Side-chain recognition between a minibinder and chemotaxis protein CheX

The target is CheX from a Verrucomicrobiota bacterium: MNDQDIQVFISGIRRYFESLRKDLKVVIEPPFIKEDEKPFLEYTGIIGISGKTRGAVCFTANGVMLENILRFLNEAPINGELICDLVGEIANTLSGNAREEFGRDFLISVPVVSTGGEVRFRFPKECRNYVIPIIWQTEKAYLLVCLT

The starting binder has 76 residues: SRVERLQEVLSRKGLDDEYKERALAQLAELEAKVEAHAASGELDPSLVSDYEMSFRFIAREYLGGDYDRYRPYLER

Predicted structure:
């Protein structure tokens, strides 16, 4: 995993949010590396990655953004279970988009969902921890990419 | 500086974008940190990677297809 590979994830983020509403702009801020405290928000979807590379892809967001997405998907009534399902599904979709570019040796797990900002997942020490900030309808989220 | 050259090129394209301006300001701060750490002899590779990723991200985002045209000037 190198700095140039991060563009694959950026493109996938744009594709996901543009598919929700083509007239609403997603803003992606410059990616950065974070070796210590990760910016986990209220809900986090975690996809384990194995094969040619190893680690995790995490999508983390607050409930307001996830509720807004559910409204555009015409999901009602909105509740905590549906929010958790969505955050896991987003992480899975973004990882699947990356697999299209990285190939069949990019193996993705089923999603794991954490709430409350505490994520108990062991990230590989040999990986770089990339953070991609995302802004959609004034709400902030992050895609965290920790791959060898 | 390399960031000043990027700012110059982007200003000529006439883009008025608050996210661009915030990203450029943060990039200038990163550049100053990289230069200071390089001068002290204790340059953190992660700081260099942040700087290079941010520079390339901003250039790709706001120059688009013109990035290759300006790359020789930006990399001086």

The site centres on a CheX loop that includes Val27 through Ile33. From the binder's helix 3, Met53 and Phe57 lie against this loop, while Glu61 pairs with target Arg14 on a nearby helix. Binder helix 2 meets the loop through Tyr19, Arg22 and Ala23. All structures and binding changes described here are computed predictions, not measurements.

1. S46L/S49E replaces two serines in binder helix 3: Ser46 grazes target Glu35, and Ser49 hydrogen-bonds to target Arg128. Carrying both substitutions, the binder is predicted to be stronger than the starting design, and it becomes the running best. Leu46 rests against Glu35, while Glu49 meets target Ile33 and forms a salt bridge with Arg128. Contacts along helix 2 also shift. The new charge pair is a plausible source of the gain, although the larger side chain at 46 may contribute.

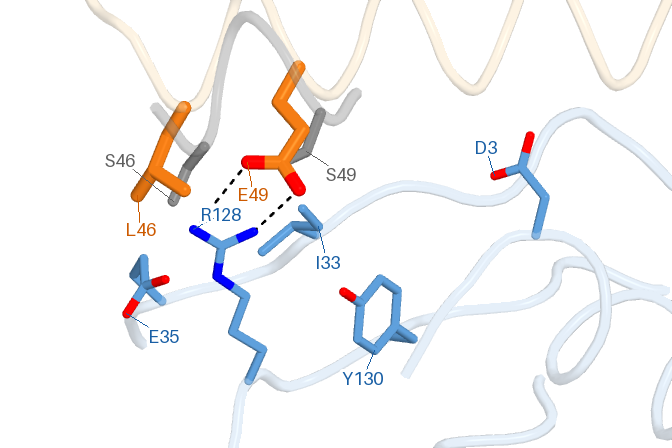
S46L and S49E near target Ile33, Glu35 and Arg128, with old side chains gray, new ones orange and target residues blue. Each close-up shows one of several predicted models, with close polar atoms joined by dashes; the description keeps to bonds found in a majority of the models.

2. E49P/F57Q alters the binder's partner for target Arg128, along with Phe57, whose ring touches target Ile10 and the stretch from Ile28 to Pro31. In brief, the prediction is far worse. The mutant cannot be placed reliably on CheX. Proline may distort helix 3 as well as removing the charge, and polar glutamine is probably a poor replacement for a broad hydrophobic ring.

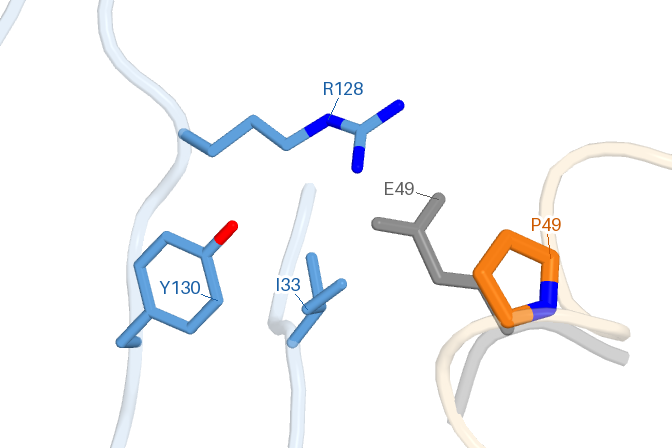
E49P, laid onto the earlier design's pose, with target Ile33, Arg128 and Tyr130.

3. S54A removes the hydroxyl from a helix 3 residue that lightly brushes target Pro30 and Pro31. The modelled complex is tighter than that of the running best, and the substitution is kept. Ala54 itself only skims Pro30. Elsewhere a few contacts lapse, but binder Asp17 pairs with target Lys25, and binder Tyr19 regains contacts lost in the first mutant. Alanine favors helices and may suit the nonpolar proline rings better than serine does.

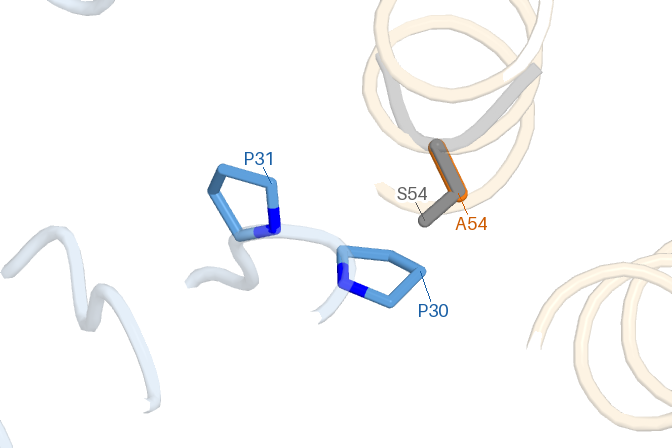
S54A beside target Pro30 and Pro31.

4. Y19L/R22Q changes binder helix 2, where Tyr19 lies against target Val27 and Ile135, and Arg22 forms a salt bridge with target Glu29. Toward CheX, this mutant is predicted to be a far poorer binder than the running best. No dependable binding geometry emerges. Neutral glutamine cannot preserve the charge pair, which may explain the loss, but its effect is not separated from that of Leu19.

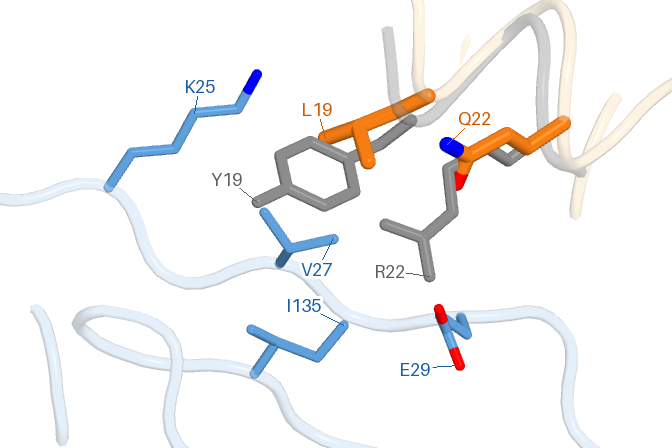
Y19L and R22Q with target Lys25, Val27, Glu29 and Ile135.

5. Q26G/E49Y/A54D replaces two binder residues at the fringe of target Pro30, Gln26 and Ala54. It also replaces Glu49, which by now hydrogen-bonds to target Tyr130 besides contacting Ile33 and Arg128. Taken as a whole, the mutant is expected to bind far less tightly than the running best. Its position on the target is uncertain. Glycine may loosen helix 2, tyrosine gives up a salt bridge, and aspartate may bring a charge too near nonpolar surface.

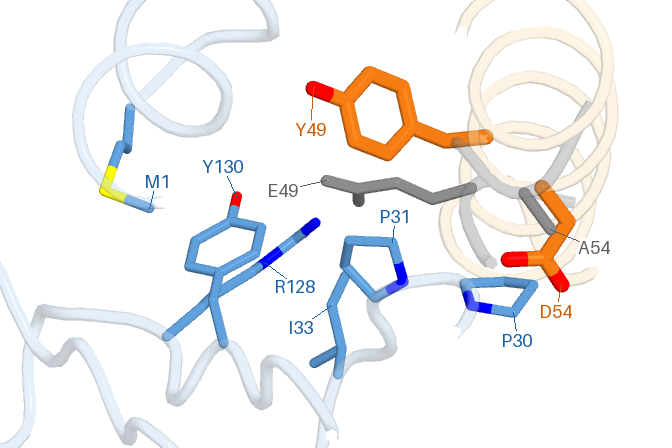
E49Y and A54D, laid onto the earlier design's pose, with target Pro30, Pro31, Ile33, Arg128 and Tyr130.

6. Y19W/R22V returns to the binder tyrosine that covers target Val27 and Ile135 and the arginine that pairs with target Glu29. With these substitutions introduced, predicted affinity falls steeply. There is no trustworthy structure to inspect. An aromatic ring at 19 does not preserve the interface here, which suggests that the missing arginine matters, though tryptophan may also be too bulky.

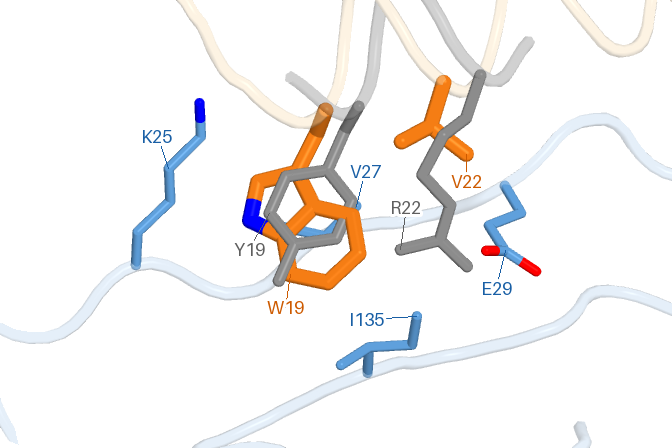
Y19W and R22V with target Lys25, Val27, Glu29 and Ile135.

7. E49Y changes only the binder glutamate that contacts target Ile33, Arg128 and Tyr130. Carrying this substitution, the binder is predicted to be far weaker than the running best. It finds no convincing placement, so Tyr49 alone is enough to cause a loss like that of mutant 5. The likely reason is that a bulky neutral ring cannot stand in for a carboxylate beside Arg128.

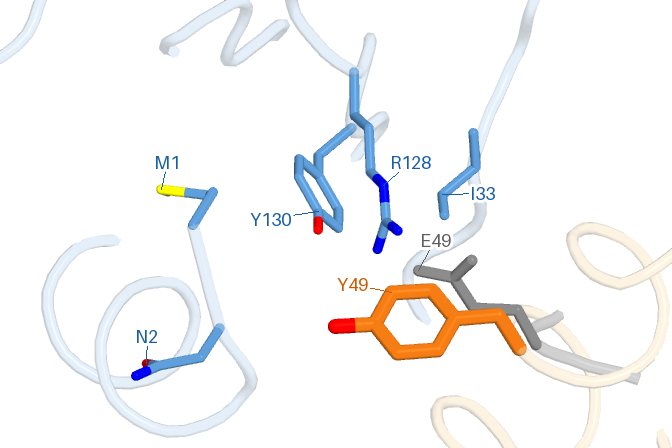
E49Y near target Ile33, Arg128 and Tyr130.

8. Y19P/D50S/M53L involves both contacting helices. Binder Tyr19 touches target Val27 and Ile135, Asp50 hydrogen-bonds to the backbone of target Ile33, and Met53 sits among target Ile6, Pro31, Phe32, Ile33 and Tyr130. In a word, the prediction is better, and all three substitutions carry forward. Pro19 retains only Val27, Ser50 keeps the backbone bond, and Leu53 has the same neighbours as methionine. These contacts do not explain the gain. Leucine may fill the hydrophobic patch at a smaller cost in flexibility, but no substitution is tested alone.

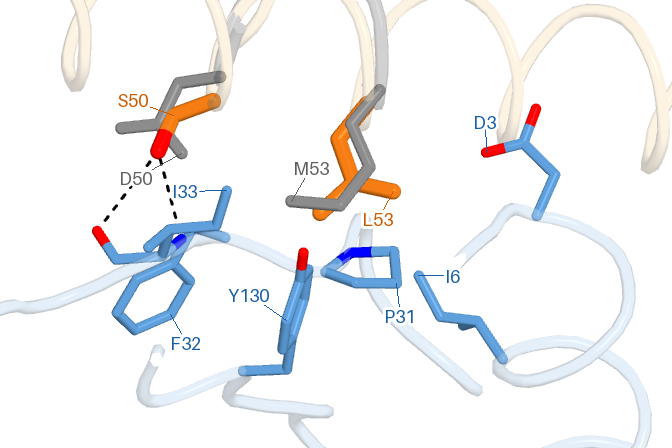
M53L and D50S with target Ile6, Pro31, Phe32, Ile33 and Tyr130.

9. A54W/R60S changes binder Ala54, at the edge of target Pro30 and Pro31, and binder Arg60, which lies against target Asp3 in a salt bridge. The complex is predicted to hold together far less tightly than that of the running best. Its arrangement is unresolved. Tryptophan probably lacks room beside the prolines, and serine cannot replace the charge pair; either could be responsible.

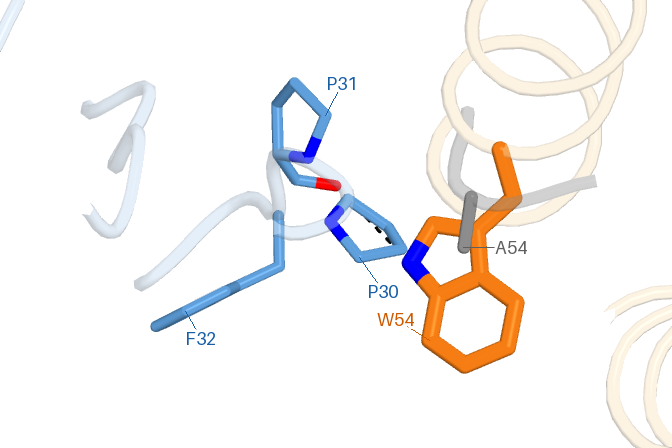
A54W beside target Pro30, Pro31 and Phe32.

10. S50F/R60H replaces the binder serine bonded to the backbone of target Ile33 and the arginine paired with target Asp3. Against CheX, the mutant is computed to be a much worse binder than the running best. No reliable contacts can be assigned. Phenylalanine has no side-chain hydrogen-bonding group and may crowd the loop, while histidine, shorter than arginine and mostly neutral, is probably a poor partner for Asp3.

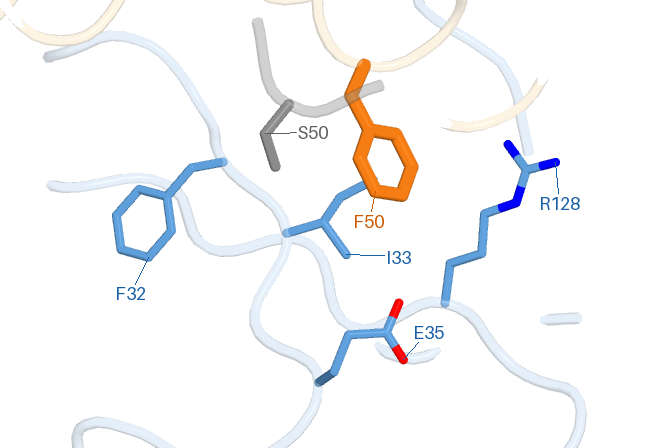
S50F with target Phe32, Ile33, Glu35 and Arg128.

11. A23M/R60N enlarges binder Ala23, which rests on target Pro30, and again replaces the partner of target Asp3. Taken together, the substitutions are expected to leave binding far weaker than in the running best. Met23 still touches Pro30, whereas Asn60 makes no lasting contact. Loss of the salt bridge is the simplest reading and fits all three replacements of Arg60, although each comes with a bulkier residue elsewhere.

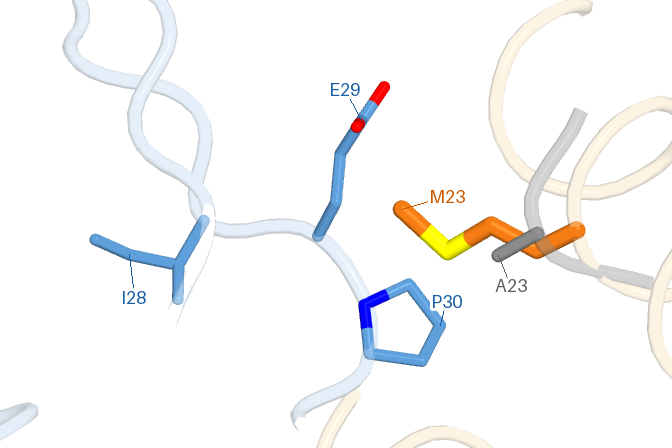
A23M beside target Ile28, Glu29 and Pro30.

12. R22L/L46M/I58A alters three binder residues: Arg22 pairs with target Glu29, Leu46 touches target Ile33, Glu35 and Arg128, and Ile58 leans on target Pro30. With these substitutions in place, computed affinity falls. Met46 keeps the same neighbours, but Leu22 loses steady contact and Ala58 scarcely reaches Pro30. Binder Pro19 and Arg56 also lose packing against target Val27 and Asp3, respectively. The missing charge pair and thinner cover over Pro30 are the likeliest causes.

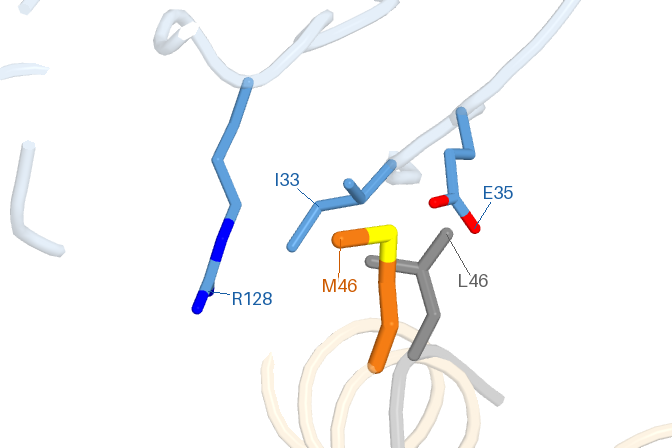
L46M with target Ile33, Glu35 and Arg128.

13. Q26I/E35D lies in binder helix 2. Gln26 only brushes target Glu29 and Pro30, and the binder's own Glu35 has no persistent contact with CheX. Carrying this pair, the binder is predicted to be stronger, and it becomes the running best. Ile26 settles against Pro30, while Asp35 stays out of the interface. Binder Ser50 gains contact with target Phe32, and Glu49 draws away from target Ile33. Added hydrophobic packing on the proline probably helps, though a contribution from Asp35 cannot be excluded.

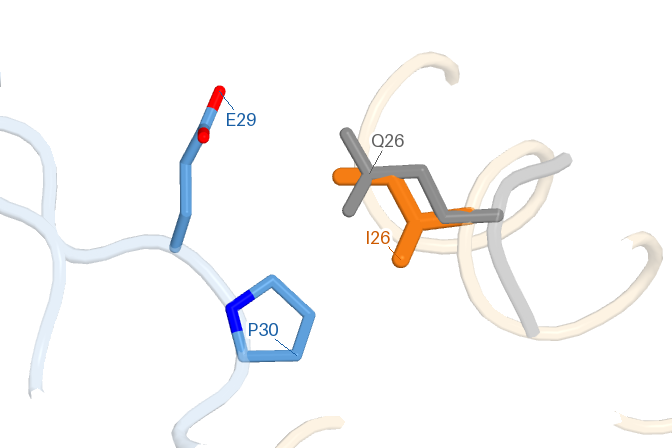
Q26I beside target Glu29 and Pro30.

14. L46N/G65P replaces binder Leu46, which lies on target Ile33 and Glu35, and Gly65, a binder loop residue with no regular target partner. In a word, the predicted effect is neutral, and the running best stands. Asn46 still touches Ile33, binder Glu49 regains its contact there, and Pro65 engages nothing steadily. Position 46 appears not to require a hydrophobic side chain.

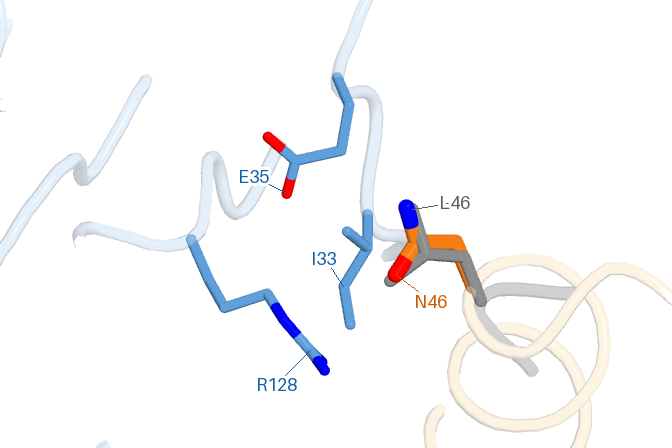
L46N with target Ile33, Glu35 and Arg128.

15. I26H/E49Q/L53F changes binder Ile26 on target Pro30, Glu49 opposite target Arg128, and Leu53 in the hydrophobic patch around target Phe32. The modelled complex is far weaker than that of the running best. His26 disengages, and Gln49 touches target Ile33 but forms no salt bridge. Phe53 keeps target Ile33 and Tyr130 and reaches Asp3, yet loses Ile6, Pro31 and Phe32, as though the ring does not fit where leucine does. All three changes may contribute.

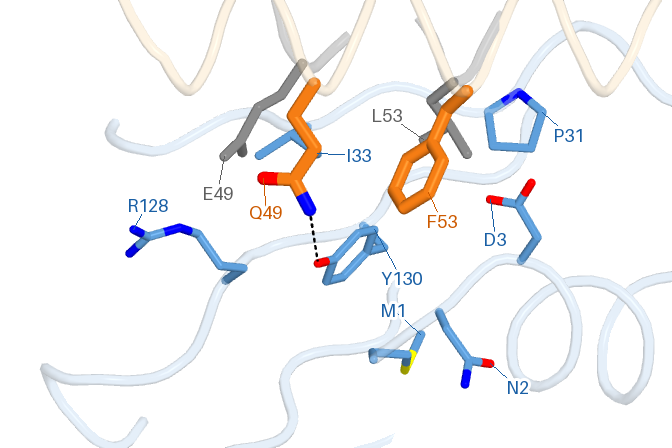
L53F and E49Q with target Asp3, Pro31, Ile33, Arg128 and Tyr130.

16. D16S/D17S/L46N removes two charges from a binder loop, where Asp16 has no stable target contact and Asp17 now only grazes target Lys25. It also replaces the leucine against target Ile33 and Glu35. Toward CheX, the mutant is predicted to be about as good a binder as the running best, which is retained. Neither serine holds the target. Asn46 keeps both neighbours and hydrogen-bonds to Glu35, while binder Glu49 regains target Ile33 and Tyr130. The loop charges seem dispensable, unless these gains mask their loss.

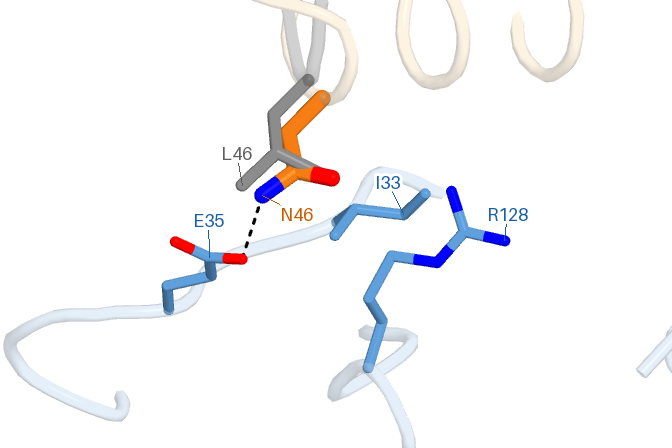
L46N near target Ile33, Glu35 and Arg128.

The best design overall is mutant 13, which carries Y19P/Q26I/E35D/S46L/S49E/D50S/M53L/S54A relative to the start. It is predicted to bind far better than the starting design, with a confidently modelled interface.

Its sequence is: SRVERLQEVLSRKGLDDEPKERALAILAELEAKVDAHAASGELDPLLVESYELAFRFIAREYLGGDYDRYRPYLER

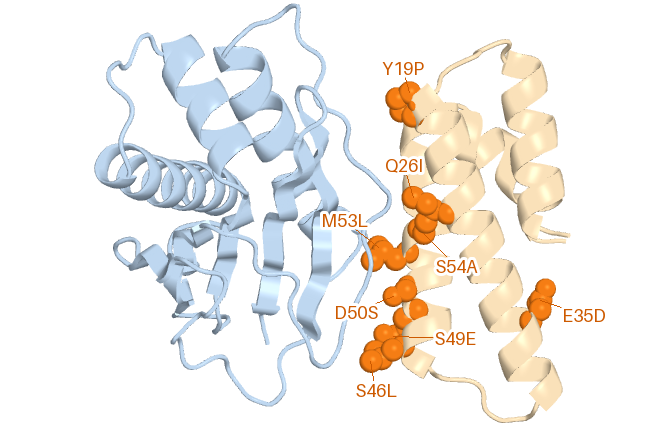
The final complex, with CheX pale blue, the binder pale orange and side chains that differ from the start shown as orange spheres.

The predictions favor a binder that covers the CheX loop with closely fitting nonpolar side chains. Binder Leu53 occupies the patch formed by target Ile6, Pro31, Phe32, Ile33 and Tyr130, and binder Phe57 spans target Ile10 and Ile28 to Pro31. Binder Ala23, Ile26 and Ile58 surround target Pro30. Small residues are favored close to the loop: alanine at 54, and at 50 a serine that can hydrogen-bond to the backbone of target Ile33.

Around this centre, the predictions favor complementary charges: binder Glu49 with target Arg128, Arg22 with target Glu29, Arg56 and Arg60 with target Asp3, and Glu61 with target Arg14. The evidence is most direct for Glu49, while positions 56 and 61 are untested. Position 46 accepts leucine or asparagine, and position 19 need not be aromatic. The changes to avoid, mostly inferred from combined substitutions, are removing the charges at 22, 49 or 60, putting large rings at 50, 53 or 54, and making the nonpolar cover over Pro30 smaller or more polar.